# Side-chain changes in a nanobody against bacterial glutathione peroxidase

Target, bacterial glutathione peroxidase: MKWTLAVACLCAVCGVAGAAEEKAKPANALAFTMKDIDGKDVDLNTYKGKVIMMVNVASKCGNTKQYTPLEAIYKKYKEEGLVILAFPANNFGGQEPGSDKDIKEFCSGGKYNVTFPLFSKISVKGEDKHPLYQYLTTVETQPVKKGEVSWNFEKFLIGRDGTVKARFSPRTQPDAKDVVEAIESELKAGK

Starting nanobody, numbered sequentially like the target: QVQLQESGGGLEQPGGSLRLSCATSGVTISKYTTGWYRQAPGKQRELVATFFTGGMILYADFVEGRFTISRDNAKNTVYLQMNGLRPEDTAVYYCHALRAGYSGRRAENYWGQGTQVTVSS

The predicted pose of the binder on its target:
């Protein structure tokens, strides 16, 4: 009786039957691993519970001065749970041509002294857009409706659960009344 | 050599079903964001469904629960089950595989040749 040696064969058959299709996961903006500006992997799910602003950025744009109000609102709200995630992109006018090292020096050691997280340069538009932006741009939002990113410094506001809550145009200042009200509303939610 | 080969297209009646397959070679499909796009004559290519590397799935609004994307990593194959077909689903369907680019690494962006789906009116 010893070993139902046939049992060992049944276990092998069970192992072969494990080729099932992968199960779907719920959609949200934090279901991505990104590379930070230093090339290290960051699981965005580690930001769950924070209110997140995701912004595509560039160093050689008329809107680059928006780093100043971005840093200001970050410092004002970070202890209440705001984080700003900046994604350099060269899709618009070639205005982010430098390496990640060049971008880091520009943002952190120069004029703007940025302290919020910077990420490795990605594409945010077109056929090679990063999967994060493929997701973000398909979500119906206000005041900017779903669709391609239109220029440098477009802002996506993400709630504490990873849900995309709002989207603001490139020319909308980060400290504009409607942006600040949306941030404050989400900071109060889910406490 | 990376190849994406679609199959399973054809002619169907309204309300019918088709299952599209995208067999891939030269890549490990689980490392790619994969999906289906479609292009009707005279129209731009549009997203139908995406299967992200982390397992999240996204459908275009017009899918309305009728289509299901799936992935079989062991077979290196992506599927689109199409139910409740309508005449407006008539298009060439393309398989797509993307591995994101970062500074210092170009995106890997691959397309199949397409498979025709025709739904009679």
């Amino acid at each position: 009786m010893k070993w139902t040696l046939a049992v060992a064969c049944l276990c092998a058959v069970c192992g072969v039957a494990g080729a099932a299709e992968e199960k779907a996961k719920p959609a949200n903006a934090l279901a991505f691993t990104m590379k930070d500006i230093d090339g290290k992997d960051v699981d965005l799910n580690t930001y769950k519970g924070k209110v997140i602003m995701m912004v595509n950025v560039a160093s050689k744009c008329g809107n680059t001065k928006q780093y100043t109000p971005l840093e200001a609102i970050y410092k004002k709200y970070k202890e209440e749970g705001l984080v700003i995630l900046a994604f350099p992109a060269n899709n618009f006018g070639g205005q982010e041509p430098g390496s990640d090292k060049d971008i880091k020096e520009f943002c952190s050691g120069g004029k703007y002294n940025v302290t919020f997280p910077l990420f490795s340069k990605i594409s945010v538009k077109g056929e090679d857009k990063h999967p994060l932006y493929q997701y973000l741009t398909t979500v119906e939002t206000q005041p900017v409706k779903k669709g391609e990113v239109s220029w440098n410094f477009e802002k996506f506001l993400i709630g504490r659960d990873g849900t995309v809550k709002a989207r603001f145009s490139p020319r909308t200042q980060p400290d504009a009344k409607d942006v600040v009200e949306a941030i404050e509303s989400e900071l109060k939610a889910g406490k | 050599q990376v190849q994406l080969q679609e199959s399973g297209g054809g002619l169907e009646q309204p309300g019918g079903s088709l299952r599209l397959s995208c067999a891939t070679s030269g890549v490990t499909i689980s490392k790619y964001t994969t999906g289906w796009y479609r292009q009707a004559p005279g129209k731009q290519r549009e997203l139908v469904a995406t299967f992200f590397t982390g397992g999240m799935i996204l459908y275009a609004d017009f899918v309305e629960g009728r289509f299901t994307i799936s992935r079989d990593n062991a077979k290196n194959t992506v599927y689109l089950q199409m139910n409740g077909l309508r005449p407006e689903d008539t298009a060439v369907y393309y398989c797509h595989a993307l591995r994101a680019g970062y500074s210092g690494r170009r995106a890997e962006n691959y397309w199949g040749q397409g498979t025709q789906v025709t739904v009679s009116s």

All structures and binding effects here were computed and would need confirming by experiment.

## Ser103Gly and Asn109Ser

Ser103Gly and Asn109Ser, both in CDR3, made the binder stickier toward the target in the prediction. Gly103 gave up serine's packing against target Asp100 but kept the backbone hydrogen bonds to target Ser120 and Lys121, which therefore needed no side chain. Position 109 lost a faint contact, and binder Trp111 left target Glu127. These losses did not explain the gain, but the pair became the baseline, the design to beat.

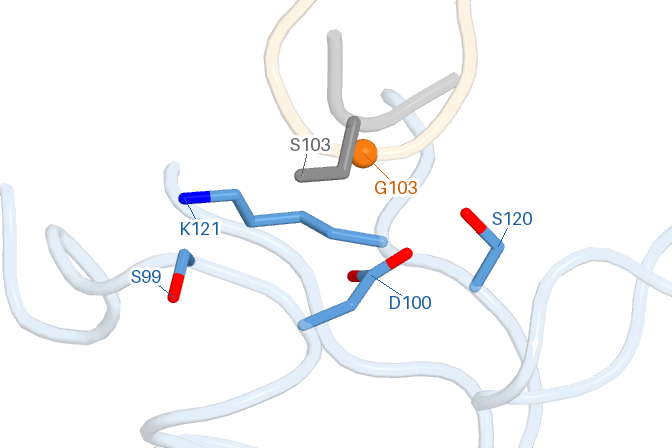
Ser103Gly near target Asp100, Ser120 and Lys121, with the old side chain gray, the new one orange and target residues blue. Here and below, any dashes link polar atoms that lie close in one sampled model; the description keeps to bonds found in a majority of the models.

## Thr53Val and Ile57Thr

Set against the baseline, the Thr53Val and Ile57Thr variant was predicted to bind tighter. In CDR2, position 53 made no lasting target contact with either residue, while threonine at 57 lay against target Ala24 as isoleucine had. The contacts offered no reason for the improvement. Both changes were carried forward.

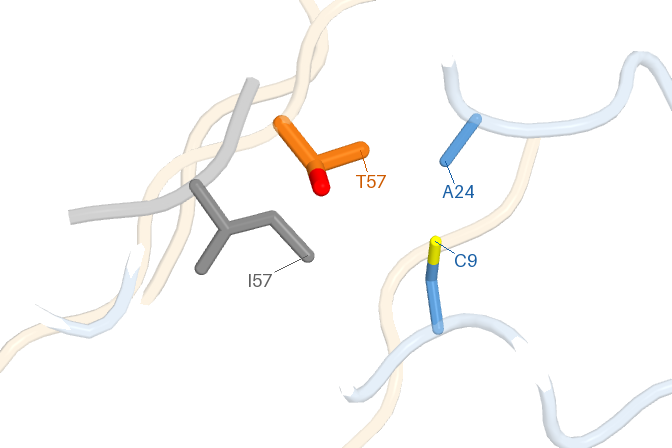
Ile57Thr with target Cys9 and Ala24.

## Leu58His, Tyr59Phe and Tyr102Phe

The model suggested that Leu58His, Tyr59Phe and Tyr102Phe left affinity far lower. In CDR3, Tyr102 had rested against target Lys35, Ser120, Ile122 and His130, hydrogen bonding to the histidine. Phenylalanine, lacking the hydroxyl, kept only Lys35, and the binder shifted. In CDR2, His58 added contact with target Tyr135 and a hydrogen bond to target Thr138, while position 59 stayed unengaged. The missing hydroxyl at 102 was a plausible cause, and the baseline stood.

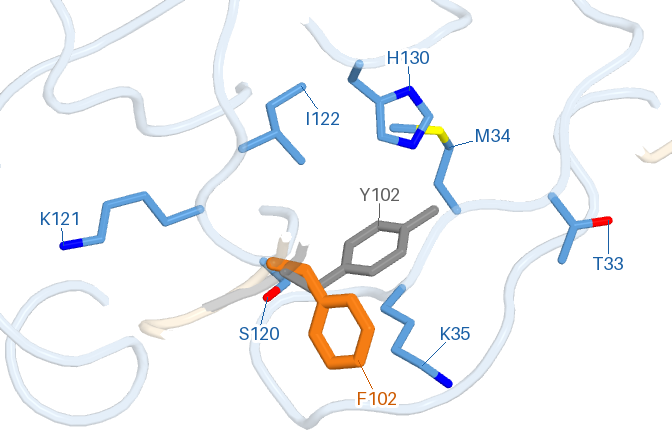
Tyr102Phe with target Lys35, Ser120, Ile122 and His130.

## Thr33Val, Gly54Ser and Thr57Lys

Introduced into the baseline, Thr33Val, Gly54Ser and Thr57Lys impaired predicted binding. Val33 in CDR1 still met target Pro131, and Lys57 still met target Ala24. Ser54, however, lost glycine's backbone hydrogen bond to target Lys25, perhaps because serine permits fewer backbone conformations. None of the three was kept.

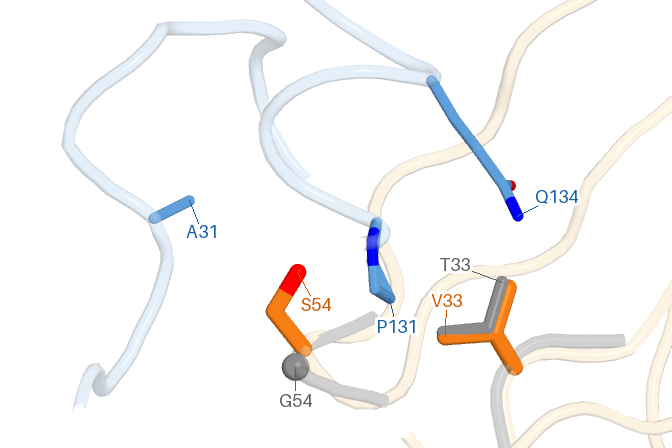
Thr33Val and Gly54Ser with target Ala31, Pro131 and Gln134.

## Thr57Ile and Gly103Ser

Thr57Ile and Gly103Ser, which restored two starting residues, rendered the modelled binder less sticky. Ile57 lost touch with target Ala24. Ser103 kept its backbone bonds and gained hydrogen bonds to target Asp100. Such surface bonds may do little more than replace bonds to water. The baseline was retained.

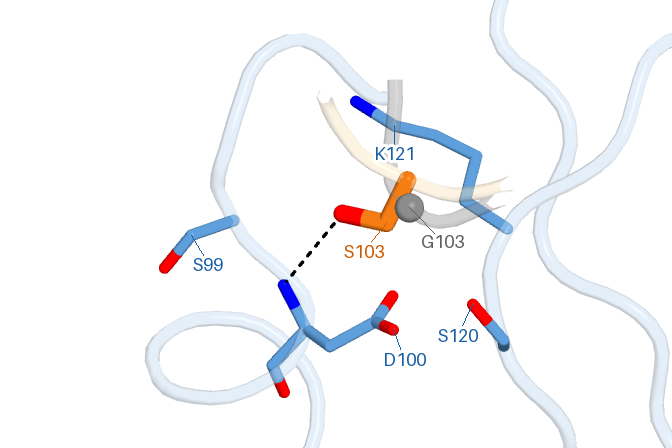
Gly103Ser with target Ser99, Asp100, Ser120 and Lys121.

## Ala100Asp and Gly103Ser

Compared with the baseline, the Ala100Asp and Gly103Ser variant was expected to bind far more weakly. Alanine at CDR3 position 100 had touched target His130. Aspartate added a hydrogen bond to it and reached target Pro131, while Ser103 again bonded to target Asp100. Stripping water from a carboxylate beside a nonpolar proline may have cost more than the new bonds repaid. The pair was discarded.

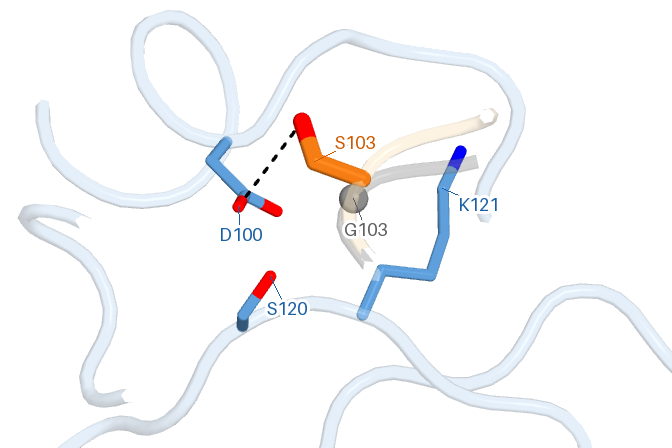
Gly103Ser with target Asp100, Ser120 and Lys121.

## Phe52Arg and Val53Ile

Phe52Arg and Val53Ile left computed affinity much lower than before. Phe52 in CDR2 had nestled among target Phe32, Pro131, Gln134 and Tyr135, whereas arginine reached only the first two. A flexible, charged side chain was probably a poor match for this largely hydrophobic patch. Ile53 made no stable target contact, and the baseline held.

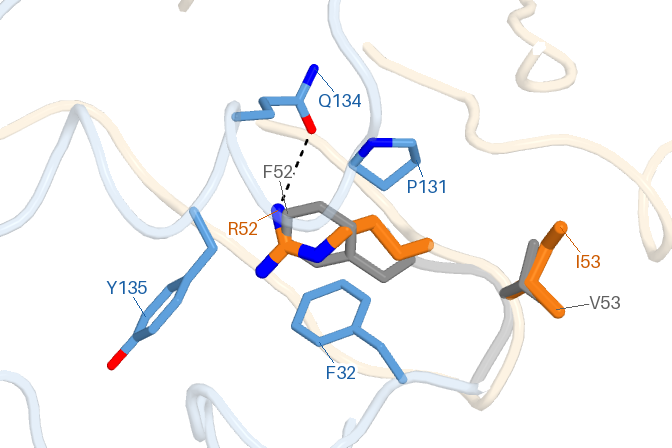
Phe52Arg and Val53Ile with target Phe32, Pro131, Gln134 and Tyr135.

## Tyr102Arg and Gly104Lys

Swapped into CDR3, Tyr102Arg and Gly104Lys severely impaired modelled binding. Arg102 traded all of tyrosine's contacts for a salt bridge with target Asp41. Lys104 found no partner, and binder Gly103 lost its backbone bond to target Lys121. An ion pair seemed a poor exchange for a well-seated ring, and both changes were dropped.

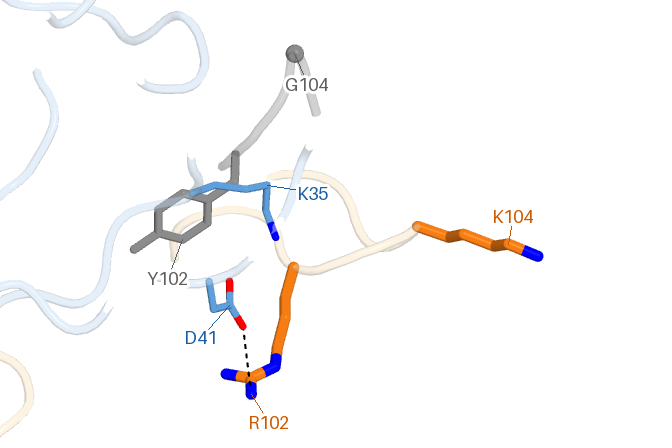
Tyr102Arg and Gly104Lys with target Lys35 and Asp41, the old binder laid onto the new pose.

## Thr57Leu, Ala100Ser and Gly103Ser

Thr57Leu, Ala100Ser and Gly103Ser made the binder far less sticky in the prediction. Leu57 still touched target Ala24, Ser100 still touched target His130, and Ser103 again bonded to target Asp100, so the contacts did not account for the drop. Every return to Ser103 had fared worse, though always alongside other changes. The baseline remained.

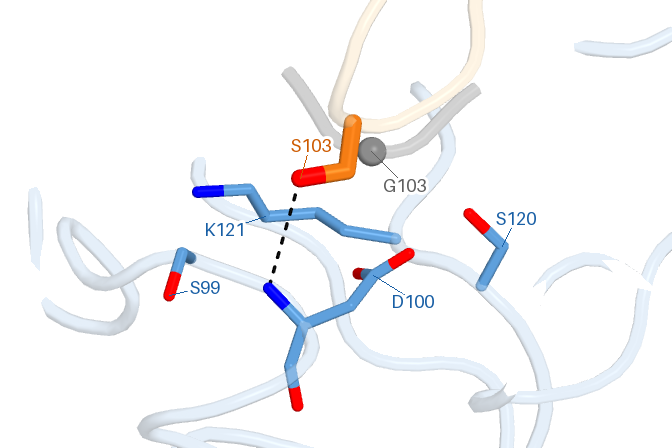
Gly103Ser with target Ser99, Asp100, Ser120 and Lys121.

## Thr33Val and Phe52Pro

Relative to the baseline, the Thr33Val and Phe52Pro variant was predicted to bind much more weakly. Val33 kept target Pro131, but Pro52 lost the ring's entire patch. Hydrogen bonds from binder Thr50 to target Gln134, and from binder Gly54 and Gly55 to target Lys25, also vanished. Proline's constrained backbone may have distorted CDR2. Neither change was adopted.

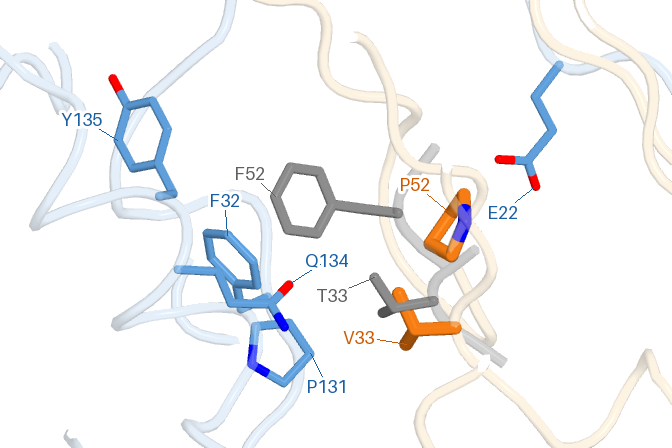
Phe52Pro and Thr33Val with target Glu22, Phe32, Pro131, Gln134 and Tyr135.

## Phe52Tyr and Tyr102Gln

The model suggested that Phe52Tyr and Tyr102Gln lowered affinity. Tyr52 preserved the ring's packing and added hydrogen bonds to target Gln134 and the backbone of target Tyr135. Gln102 held only target Lys35, making it the likelier liability. Position 102 appeared to need both ring and hydroxyl, and the baseline stood.

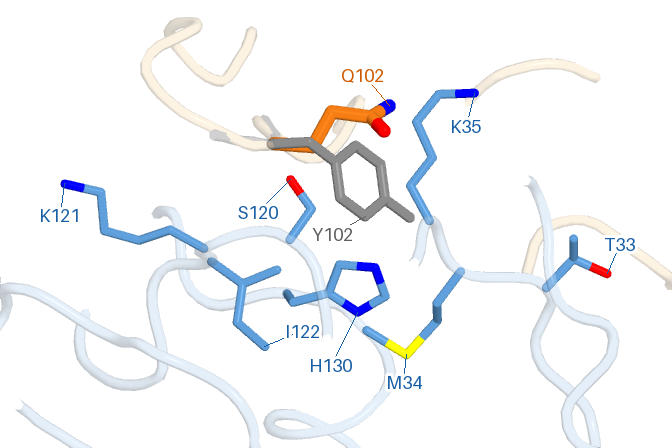
Tyr102Gln with target Lys35, Ser120, Ile122 and His130.

## Met56Leu, Leu98Thr and Ala100Asp

Placed in the baseline, Met56Leu, Leu98Thr and Ala100Asp greatly impaired predicted binding. Met56 in CDR2 had lain against target Ala27, Asn28, Phe32 and Tyr135, while Leu98 and Ala100 in CDR3 had covered target Pro131 and His130, respectively. The variant could not be placed reliably on the target, so its contacts gave no explanation. It was set aside.

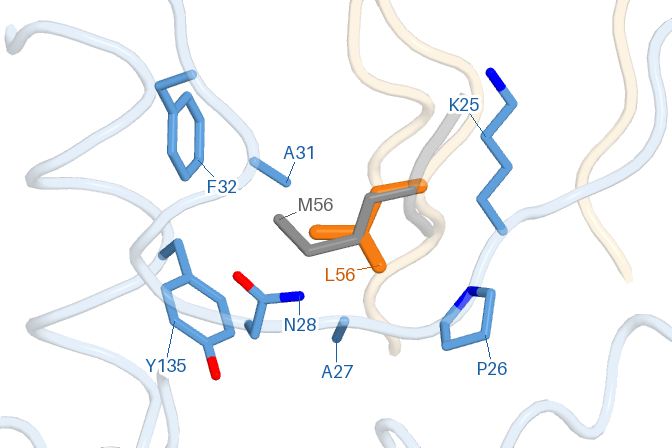
Met56Leu near target Ala27, Asn28, Phe32 and Tyr135, the variant laid onto the earlier design's pose.

## Leu98Thr and Gly104Thr

Leu98Thr and Gly104Thr rendered the binder less sticky in the model. Thr98 no longer reached target Pro131, and Thr104 lost glycine's glancing contact with target Lys121. Leucine's longer, nonpolar side chain probably suited the proline ring better. The baseline was unchanged.

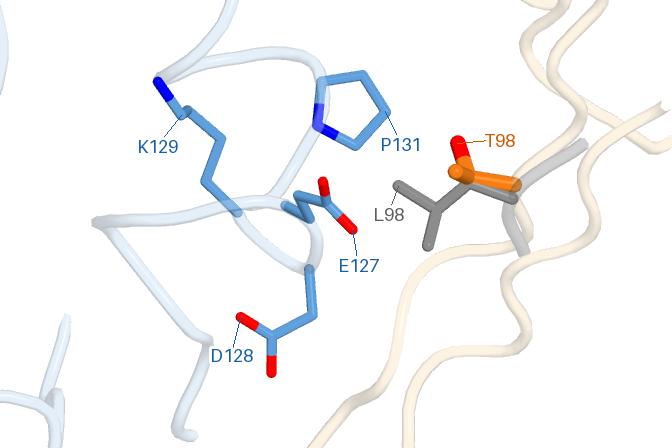
Leu98Thr with target Glu127, Asp128, Lys129 and Pro131.

## Met56Gln, Ala100Pro and Arg105Glu

Against the baseline, the Met56Gln, Ala100Pro and Arg105Glu variant was computed to bind tighter. Gln56 left the target's aromatic residues to lie along target Lys25, Pro26, Ala27 and Ala31. Pro100 touched both His130 and Pro131 of the target, offering nonpolar surface and perhaps stiffening CDR3. Position 105 remained out of contact.

Binder Thr57 gained a backbone bond to target Lys25 as binder Gly54 lost one. Binder Phe52 exchanged target Gln134 for Ala27, and framework Tyr37 hydrogen bonded to that glutamine. No single change could be credited, and all three entered the baseline.

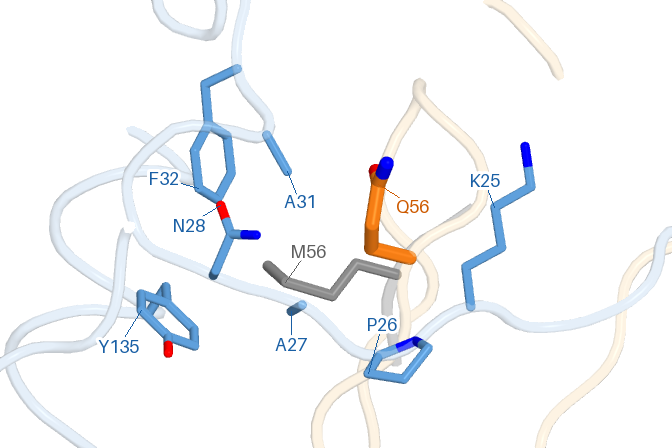
Met56Gln with target Lys25, Pro26, Ala27, Ala31, Phe32 and Tyr135.

## Pro100Thr and Gly101Met

Pro100Thr and Gly101Met left predicted affinity far below the new baseline. Thr100 kept target His130, but both it and binder Leu98 lost target Pro131. Met101 only grazed target Lys121. Losing nonpolar cover over the target's proline may have driven the decline, and the pair was rejected.

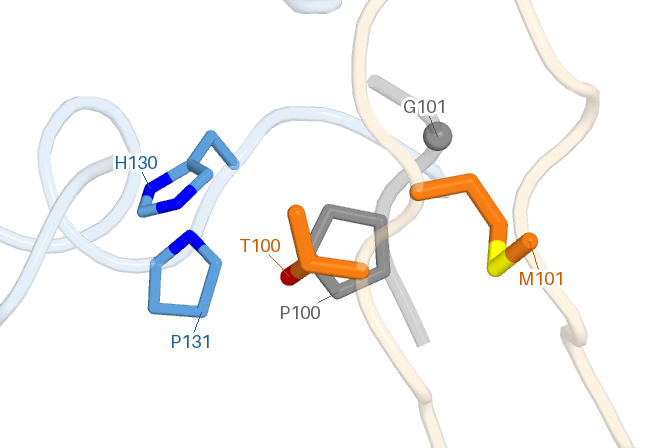
Pro100Thr and Gly101Met with target His130 and Pro131.

## Phe52Trp and Gly55Tyr

Swapped into CDR2, Phe52Trp and Gly55Tyr sharply impaired computed binding. Trp52 kept phenylalanine's packing partners and hydrogen bonded to target Gln134, but binder Tyr37 and Thr50 lost their bonds to that residue. Tyr55 gained bonds to target Glu22 and the backbone of target Lys25. The added bulk may have disturbed the fit around the glutamine. The baseline held.

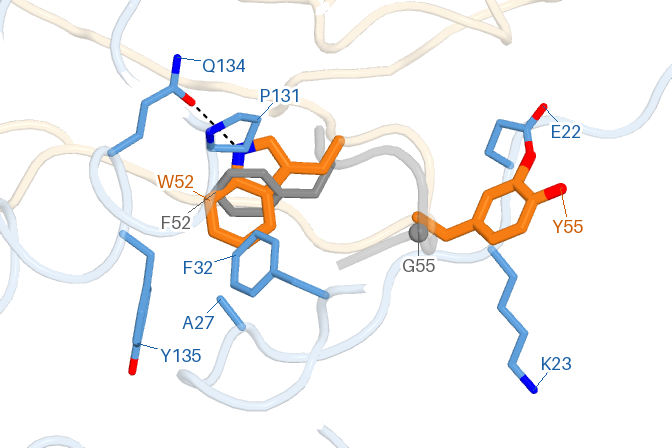
Phe52Trp and Gly55Tyr with target Glu22, Ala27, Phe32, Pro131, Gln134 and Tyr135.

## What the target favored

The best design carried Thr53Val, Met56Gln, Ile57Thr, Ala100Pro, Ser103Gly, Arg105Glu and Asn109Ser. It was predicted to bind far better than the start, with a confidently modelled interface.

Final nanobody: QVQLQESGGGLEQPGGSLRLSCATSGVTISKYTTGWYRQAPGKQRELVATFFVGGQTLYADFVEGRFTISRDNAKNTVYLQMNGLRPEDTAVYYCHALRPGYGGERAESYWGQGTQVTVSS

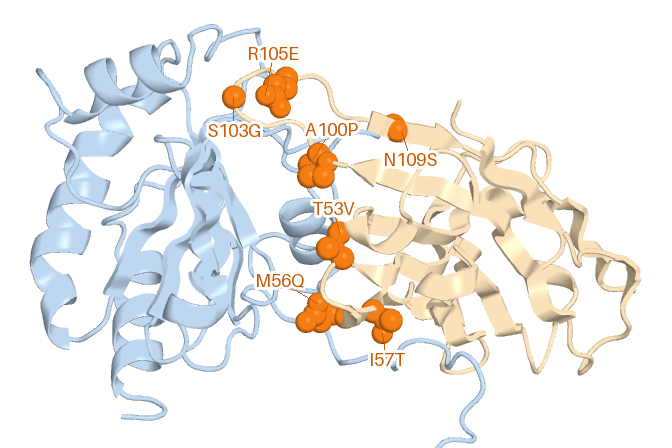
The final complex, with the target pale blue, the binder pale orange and side chains differing from the start as orange spheres.

Because changes came in groups, each preference was an inference. The predictions favored two aromatic anchors on the binder: Phe52 against target Phe32, Pro131 and Tyr135, and Tyr102, with its hydroxyl, beside target His130. They favored nonpolar Leu98 and Pro100 over target Pro131, glycine at 103 for backbone bonding, and polar Gln56 and Thr57 along the target loop around Lys25. Binder Tyr37 and Thr50 supplied hydrogen bonds to target Gln134, while untested framework salt bridges joined binder Arg19, Arg45, Asp61 and Arg71 to target Glu21, Glu127, Lys146 and Glu22, respectively.

The predictions disfavored replacing either anchor, putting polar residues at binder positions 98 or 100, and enlarging the loop glycines at 54, 55, 101, 103 and 104. An added hydrogen bond or salt bridge was no guarantee of better predicted binding.